A leucine in a loop of the target, a phytocyanin domain-containing protein from Erythranthe guttata, sat cupped by the framework and all three complementarity-determining regions (CDRs) of the starting nanobody. All structures and binding effects described here were computed, not measured.

Target sequence: MALKKLVVVLLGVMLESNKVDATVWNVGDHGWTFDVQGWESGKNFMAGDTLVFNYKVGDHSVTIVNESNYKECIVPEDAIIYSSGHDEFVLNKGITYFTCGILGHCTAGMHIAPYAA

Starting nanobody: QVQLQESGGGLVQAGGSLRLSCAASGQIDSNFIMGWFRQAPGKEREFVALIRLSDGKTYYADSVQGRFTISRDNAETTVYLQMNSLKPEDTAVYYCAAQRIPRGIGRAAREYWGQGTQVTVSS

A model of the two together, with the target as the first chain:
């Protein structure tokens, strides 16, 4: 009796924690555009949240790079480039470095580095 | 393949003007973005100006906004950089670059780069 109640309570607590997990964020006040720089500042992202990048096909792309490539605006040759106009990414714990892979766009401000707890 | 050839660099006094040209040959079309980058000695290469060939939309670095103008000819084979009100801090090697704008999911498109042309602005 007591052990079964304890197991049910623990499972219930775990299930309720999971119910609050995921937020969907639309990246940028005006979408994935040149004014996006700094959009992530002051936001409380959590692991499991989804970032959605909306843009007109042909205007931008989305790729994830490492920290040094992010800072130097380098997209390595083996990077996977998403350019569908609506790209979704589930955040892992820690910092994820997103850039636009189109020539010159990263240096012109098309990058964000959200931190997810 | 795309080949890029810059011309128009040289020595000019502060306040003067120069016009750079980048002739593109090979498989280049309206699905490309082209532009100019520059690198001064001991500094990282930096973006100067870009033009999207599909619609002619342009983008400029803050440091050159209002002084530099990027343009193209009607055949989209030559891109120009008109540089006015030149300052000593504009001294650099200027590189033309081009890239096909990607569609869908794939690997990064190859960047094509010219050999560079020296611009020197004396005080």
């Amino acid at each position: 009796m007591a052990l079964k109640k304890l197991v049910v309570v623990l499972l219930g607590v775990m299930l309720e924690s999971n119910k609050v997990d995921a937020t969907v964020w639309n990246v940028g006040d005006h979408g994935w555009t040149f004014d996006v720089q700094g959009w992530e500042s002051g936001k409380n992202f959590m692991a499991g949240d989804t970032l959605v990048f909306n843009y007109k096909v042909g205007d931008h792309s989305v790729t994830i790079v490492n920290e040094s490539n992010y800072k130097e605006c380098i997209v390595p040759e083996d990077a996977i480039i998403y350019s569908s106009g609506h790209d979704e990414f589930v955040l892992n714990k820690g910092i994820t470095y997103f850039t636009c892979g189109i020539l010159g766009h990263c240096t012109a401000g098309m990058h964000i580095a959200p931190y997810a707890a | 393949q795309v080949q890029l050839q810059e011309s128009g660099g040289g020595l000019v006094q502060a306040g003067g003007s120069l016009r750079l040209s980048c002739a593109a040959s090979g498989q280049i079309d309206s699905n490309f973005i082209m532009g100019w980058f520059r690198q001064a000695p001991g500094k990282e290469r930096e973006f100067v100006a870009l033009i999207r060939l599909s619609d002619g939309k342009t983008y400029y670095a803050d440091s050159v906004q209002g002084r530099f103008t990027i343009s193209r000819d009607n055949a989209e084979t030559t891109v120009y950089l008109q540089m006015n009100s030149l300052k000593p801090e504009d001294t650099a090697v200027y590189y033309c670059a081009a890239q096909r704008i990607p569609r869908g999911i794939g690997r990064a498109a190859r960047e094509y780069w010219g050999q560079g042309t020296q611009v020197t602005v004396s005080s």

Besides enclosing this leucine, target L103, the nanobody ran its CDR3 alongside target residues I81 to S83. Numbering is sequential along each chain rather than by an antibody scheme, and residues belong to the nanobody unless assigned to the target.

## Variant 1

L50I and A97Q changed residues lying against target L103, while I101P changed one touching target G58. The variant ranked far worse than the start, with no reliable binding pose. Glutamine may have crowded the leucine, or proline distorted CDR3, but the effects could not be separated.

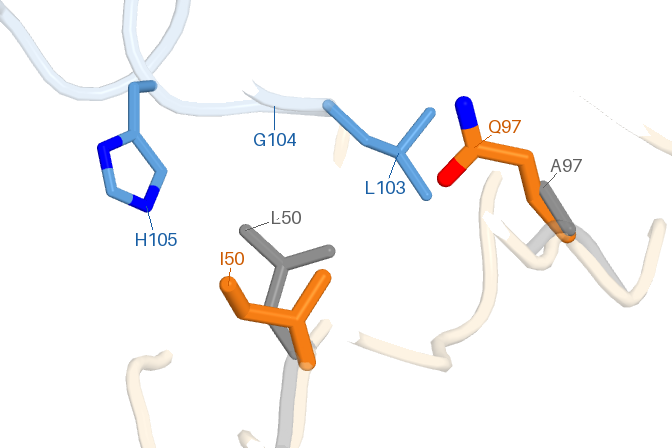
L50I and A97Q, overlaid on the earlier pose near target L103, G104 and H105, with old side chains gray, new ones orange and target residues blue. Here and below, any dashes link polar atoms that lie close in one sampled model; the discussion ignores those that don't recur across predictions.

## Variant 2

I33M, A97S and A98D altered the surroundings of target L103, which I33 and A97 contacted and A98 grazed. Predicted affinity decreased sharply, and the nanobody could not be placed with confidence. Polar groups may be poorly tolerated beside the leucine.

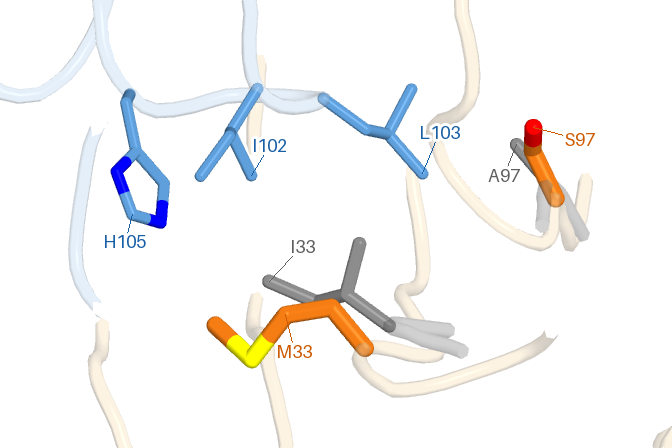
I33M and A97S, overlaid on the earlier pose near target I102, L103 and H105.

## Variant 3

A108G removed a CDR3 methyl group resting on target I81. It was predicted to impair binding. Glycine only skimmed target A79 and I81, suggesting a cost from lost packing or added flexibility.

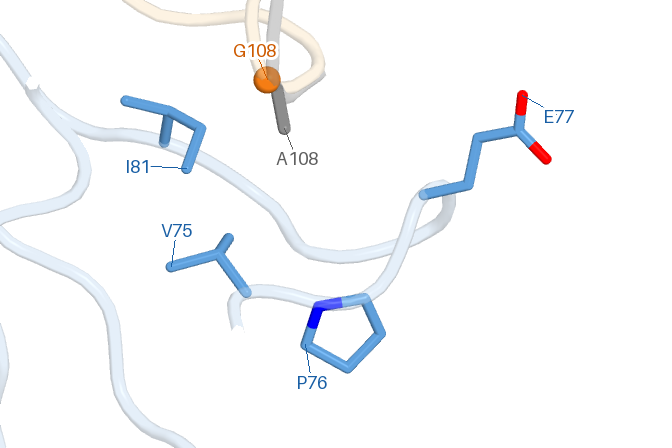
A108G beside target V75, P76, E77 and I81.

## Variant 4

I33R replaced a CDR1 contact with target I102 and L103, and R107L changed a residue loosely adjoining target E77 to A79. The pair was predicted to be strongly deleterious. No dependable pose emerged, perhaps because charge was added beside hydrophobic residues and removed beside acidic ones.

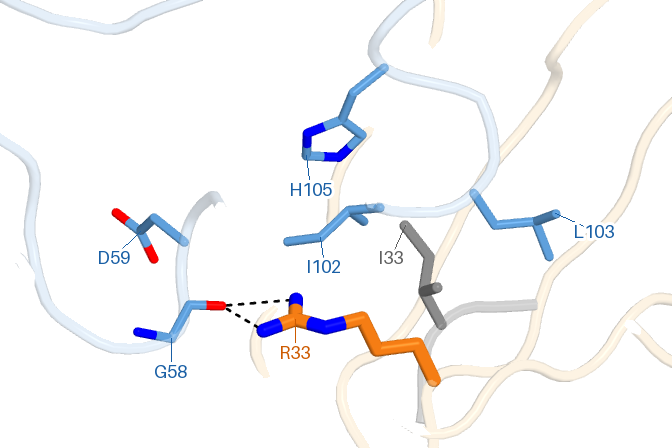
I33R near target D59, I102 and L103.

## Variant 5

In CDR3, G104Y replaced a glycine hydrogen-bonded to target S83, and I105T an isoleucine lying on target Y82. The variant was predicted to bind better and became the current lead. Y104 lost the backbone-to-backbone pairing but still bonded to target S83 through its main chain. T105 kept the contact with target Y82 and added its own backbone bond to target S83, which may have helped, although neither mutation was tested alone.

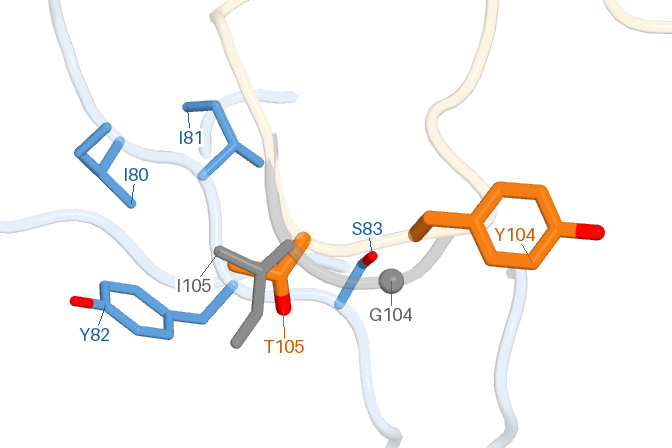
G104Y and I105T along target I80 to S83.

## Variant 6

I33V shortened a contact with target I102 and L103, Y59G removed a ring from target F34, and G106L changed a residue backbone-paired with target I81. The variant ranked far worse than the current lead. Its pose was uncertain, possibly because separate parts of the interface were disturbed together.

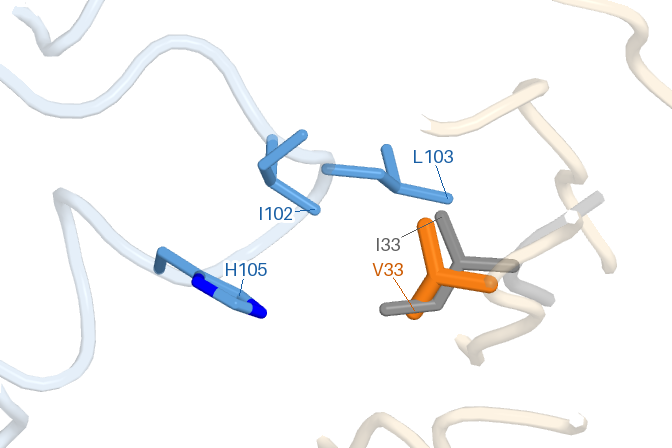
I33V beside target I102, L103 and H105.

## Variant 7

L50R put a charge where CDR2 covered target L103 and G104. Predicted affinity decreased greatly. Arginine hydrogen-bonded to target H105, but the original packing disappeared, as did the bond from T105 to target S83. A polar contact apparently could not replace hydrophobic cover.

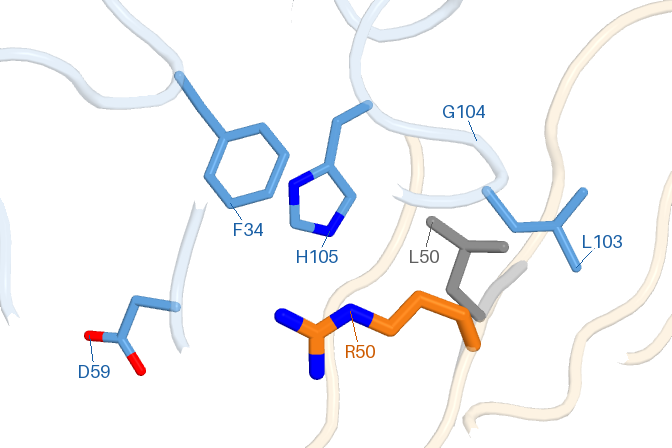
L50R among target F34, D59, L103, G104 and H105.

## Variant 8

Y59F and T105V each removed a hydroxyl, from residues contacting target F34 and Y82 respectively. The variant was predicted to bind much worse. Both contacts survived, but position 105 lost its backbone bond to target S83. Since valine matches threonine in shape, the hydroxyl may have supported the loop geometry, though Y59F could also have contributed.

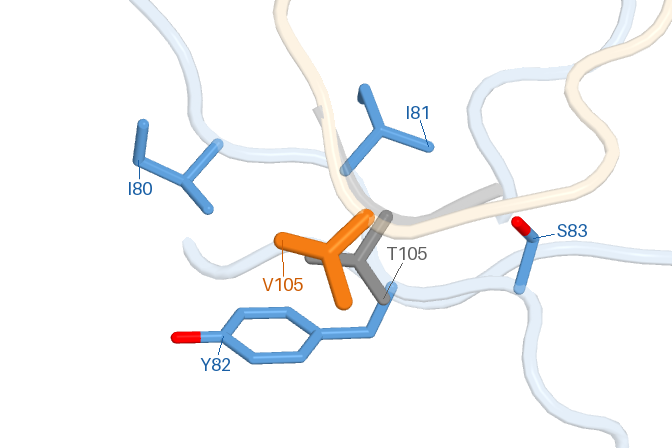
T105V beside target I80 to S83.

## Variant 9

Y59G alone deleted the CDR2 side chain that met target F34. It was predicted to be deleterious. Glycine held no stable contact, and E111 slipped off target L103, suggesting that a side chain here helped seat the nanobody.

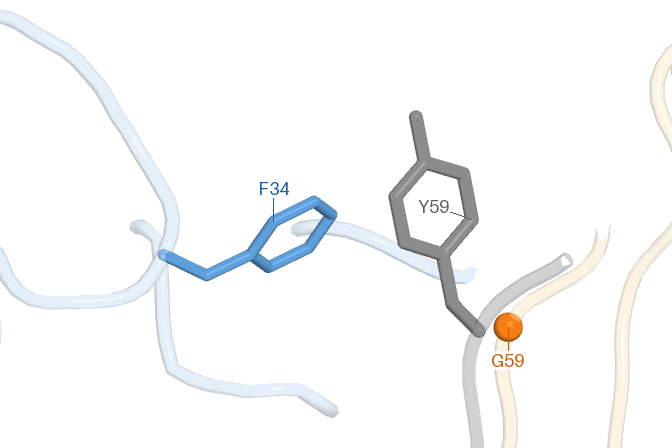
Y59G opposite target F34.

## Variant 10

R52N removed a salt bridge to target D59, and Q99L removed an amide bonded to the backbone of target L103. Together they were predicted to impair binding severely. No trustworthy pose remained, consistent with one or both polar contacts orienting the nanobody.

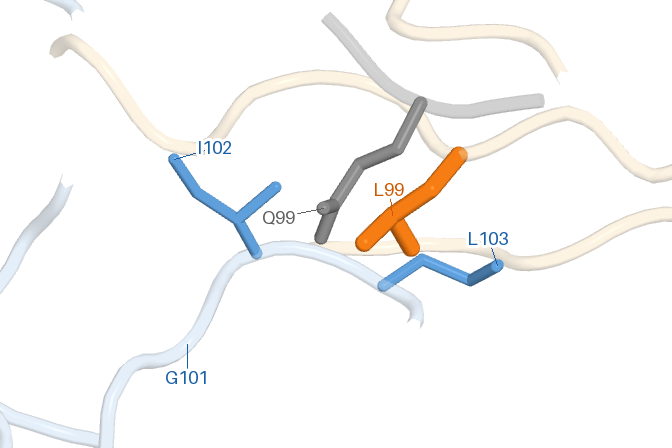
Q99L beside target G101, I102 and L103.

## Variant 11

A98H enlarged a residue at the fringe of target L103, and G106R replaced the glycine paired with target I81. The variant ranked worse. That pairing persisted, and F47 and Y59 gained contacts, but CDR3 lost backbone bonds to target A79 and S83 and packing against target Y82. The added bulk probably shifted the loop.

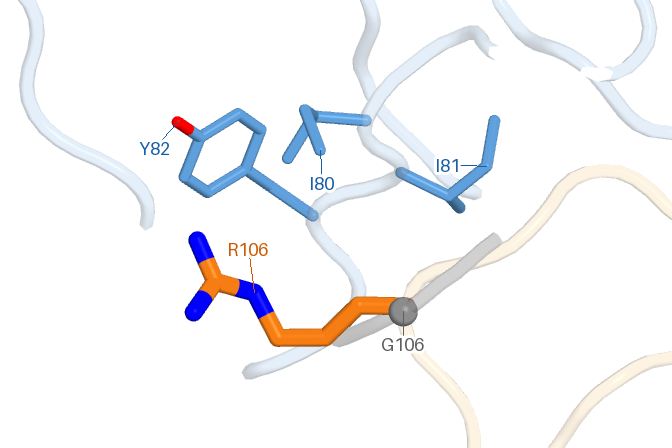
G106R alongside target I80, I81 and Y82.

## Variant 12

G35F enlarged a CDR1 residue just reaching target L103. A108I changed one that, in the current lead, touched target I81 and was backbone-paired with target A79. Predicted affinity decreased steeply, and the complex had no well-defined arrangement. There may have been no room for a ring at position 35.

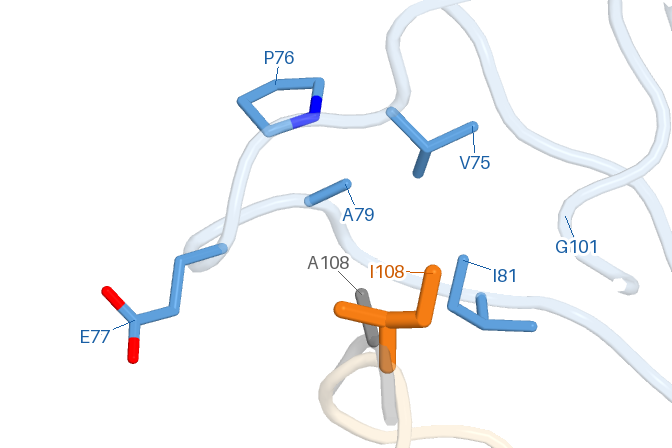
A108I near target V75, A79, I81 and G101.

## Variant 13

Y59F, facing target F34, was combined with T105R, at the contact with target Y82 and S83. The variant was predicted to bind worse. F59 kept its contact, R105 lay against target I80 and Y82, and K57 gained a salt bridge to target D59. These gains seemingly did not offset losing the bond to target S83 or the tyrosine hydroxyl.

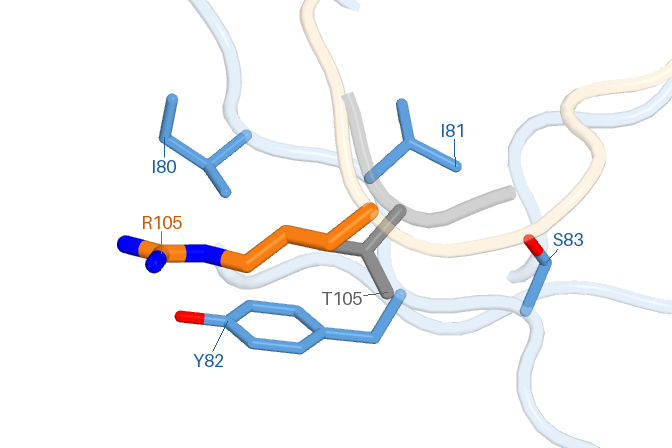
T105R along target I80 to S83.

## Variant 14

R52N removed the arginine paired with target D59, while T105P replaced the threonine engaging target Y82 and S83. The variant ranked far worse. Both new residues made only marginal contact. K57 took over the salt bridge, but D55 came close to the like-charged target D59. Proline, lacking a backbone amide hydrogen, probably also suited this hydrogen-bonded stretch poorly.

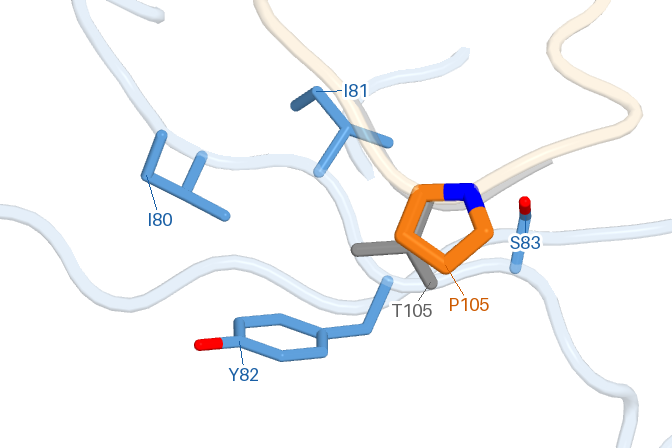
T105P next to target I80 to S83.

## Variant 15

R103Y changed a residue loosely near target V57 and G58, Y104A one bonded to target S83, and A108F the alanine on target I81. The combination was predicted to improve binding and became the current lead. F108 kept the backbone pairing with target A79 and spread across target V75, E77, I81 and G101. Y103 settled on target G58 and Y59 bonded to target D35, while A104 made little contact. Broader aromatic packing was a plausible cause, though no mutation was isolated.

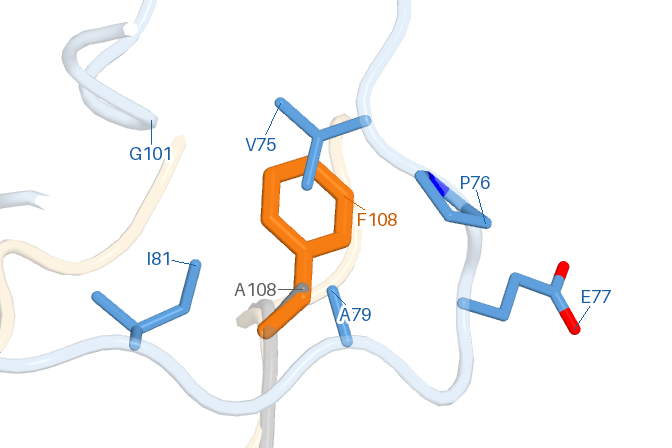
A108F among target V75, E77, I81 and G101.

## Variant 16

Y59V altered contacts with target F34, D35 and A108; P102N with target I81, S83 and I102; and T105N with target Y82 and S83. The set was predicted to be highly deleterious. V59 still reached target F34, but neither asparagine held a contact, and I101, Y103 and G106 lost interactions too. Removing the proline may have loosened the whole CDR3 segment.

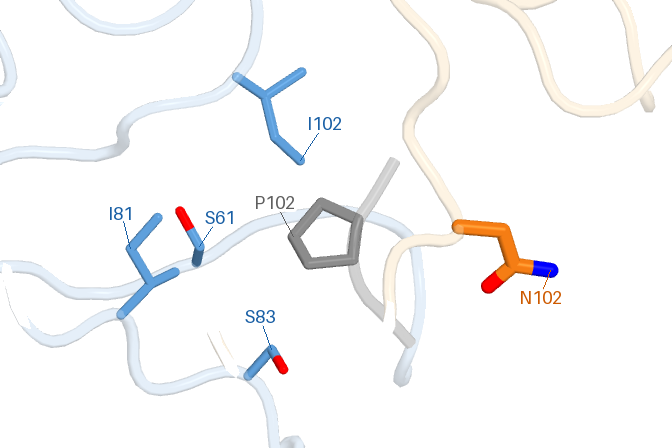
P102N near target S61, I81, S83 and I102.

## Variant 17

R107V replaced an arginine that only brushed target D78, A79 and I81. The variant was predicted to bind far worse. Valine made little contact, and although Q99 reached target I102, P102 lost its packing. Arginine may have maintained the loop's shape or complemented the acidic surface nearby.

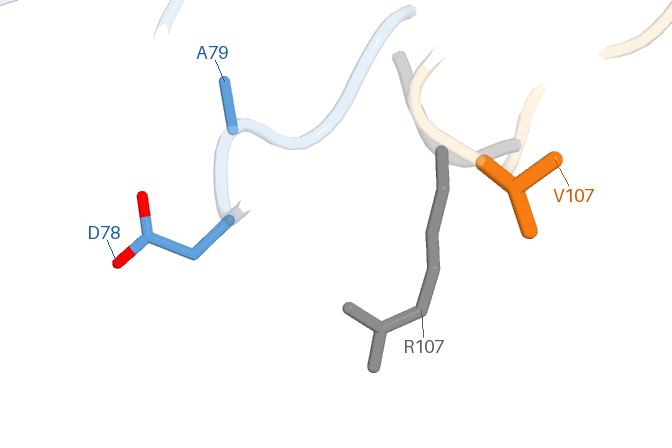
R107V beside target D78 and A79.

## Variant 18

Y103Q removed the ring on target G58, and F108I the ring on the patch around target V75 and I81. Predicted affinity decreased. I108 retained the same partners, whereas Q103 was almost disengaged and Y59 lost its bond to target D35. This pointed toward position 103, without excluding a poorer fit for isoleucine.

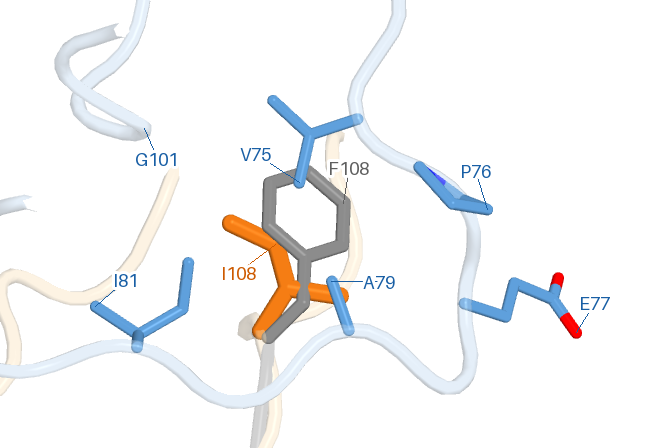
F108I among target V75, E77, I81 and G101.

## Variant 19

Y59K replaced the tyrosine that contacted target F34 and A108 and hydrogen-bonded to target D35. It was predicted to be beneficial and was retained. Lysine kept only the packing against target F34, so the contacts did not explain the gain. Attraction to the acidic target D35 was possible, but no salt bridge appeared.

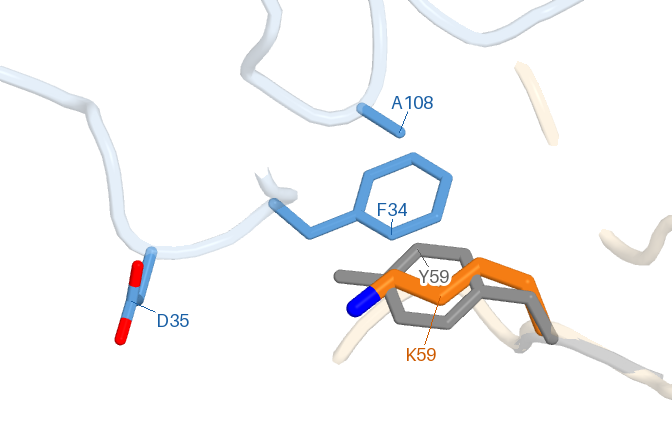
Y59K near target F34, D35 and A108.

## Final design and target preferences

Variant 19 was the best overall, carrying Y59K, R103Y, G104A, I105T and A108F relative to the start. It ranked far better than the starting nanobody, and its interface was modelled with confidence.

Final sequence: QVQLQESGGGLVQAGGSLRLSCAASGQIDSNFIMGWFRQAPGKEREFVALIRLSDGKTKYADSVQGRFTISRDNAETTVYLQMNSLKPEDTAVYYCAAQRIPYATGRFAREYWGQGTQVTVSS

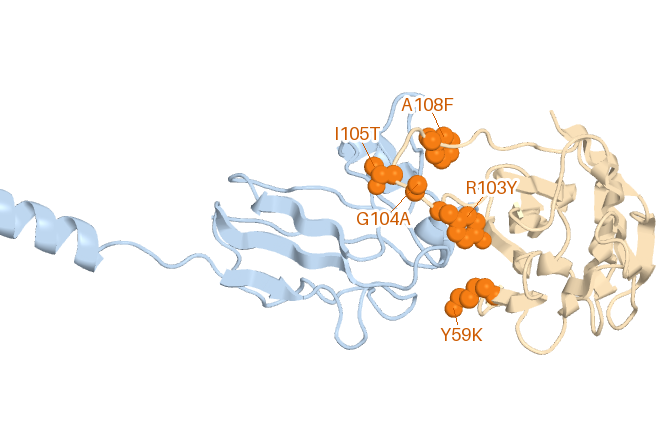
The final complex, with the target pale blue, the nanobody pale orange and side chains differing from the start as orange spheres.

The predictions favored a largely hydrophobic cup around target L103, formed by I33, F37, L50 and A97. Polar anchors flanked it, with Q99 bonding to the target backbone and R52 pairing with target D59. At position 59 they favored a side chain able to reach target F34, with lysine preferred to tyrosine and tyrosine to glycine.

Along target D78 to S83, they favored a closely fitted CDR3: proline at 102 for packing, threonine at 105 for hydrogen bonding, glycine at 106 in the backbone pairing, and arginine at 107, which finally bonded to the backbone of target D78. Aromatic residues at 103 and 108 were preferred at either end of this stretch, although they were tested only in combination.

The single mutations argued against arginine at 50, glycine at 59 or 108, and valine at 107. Less directly, the combined ones argued against adding charge or bulk around target L103, removing the polar anchors, or replacing P102 or T105.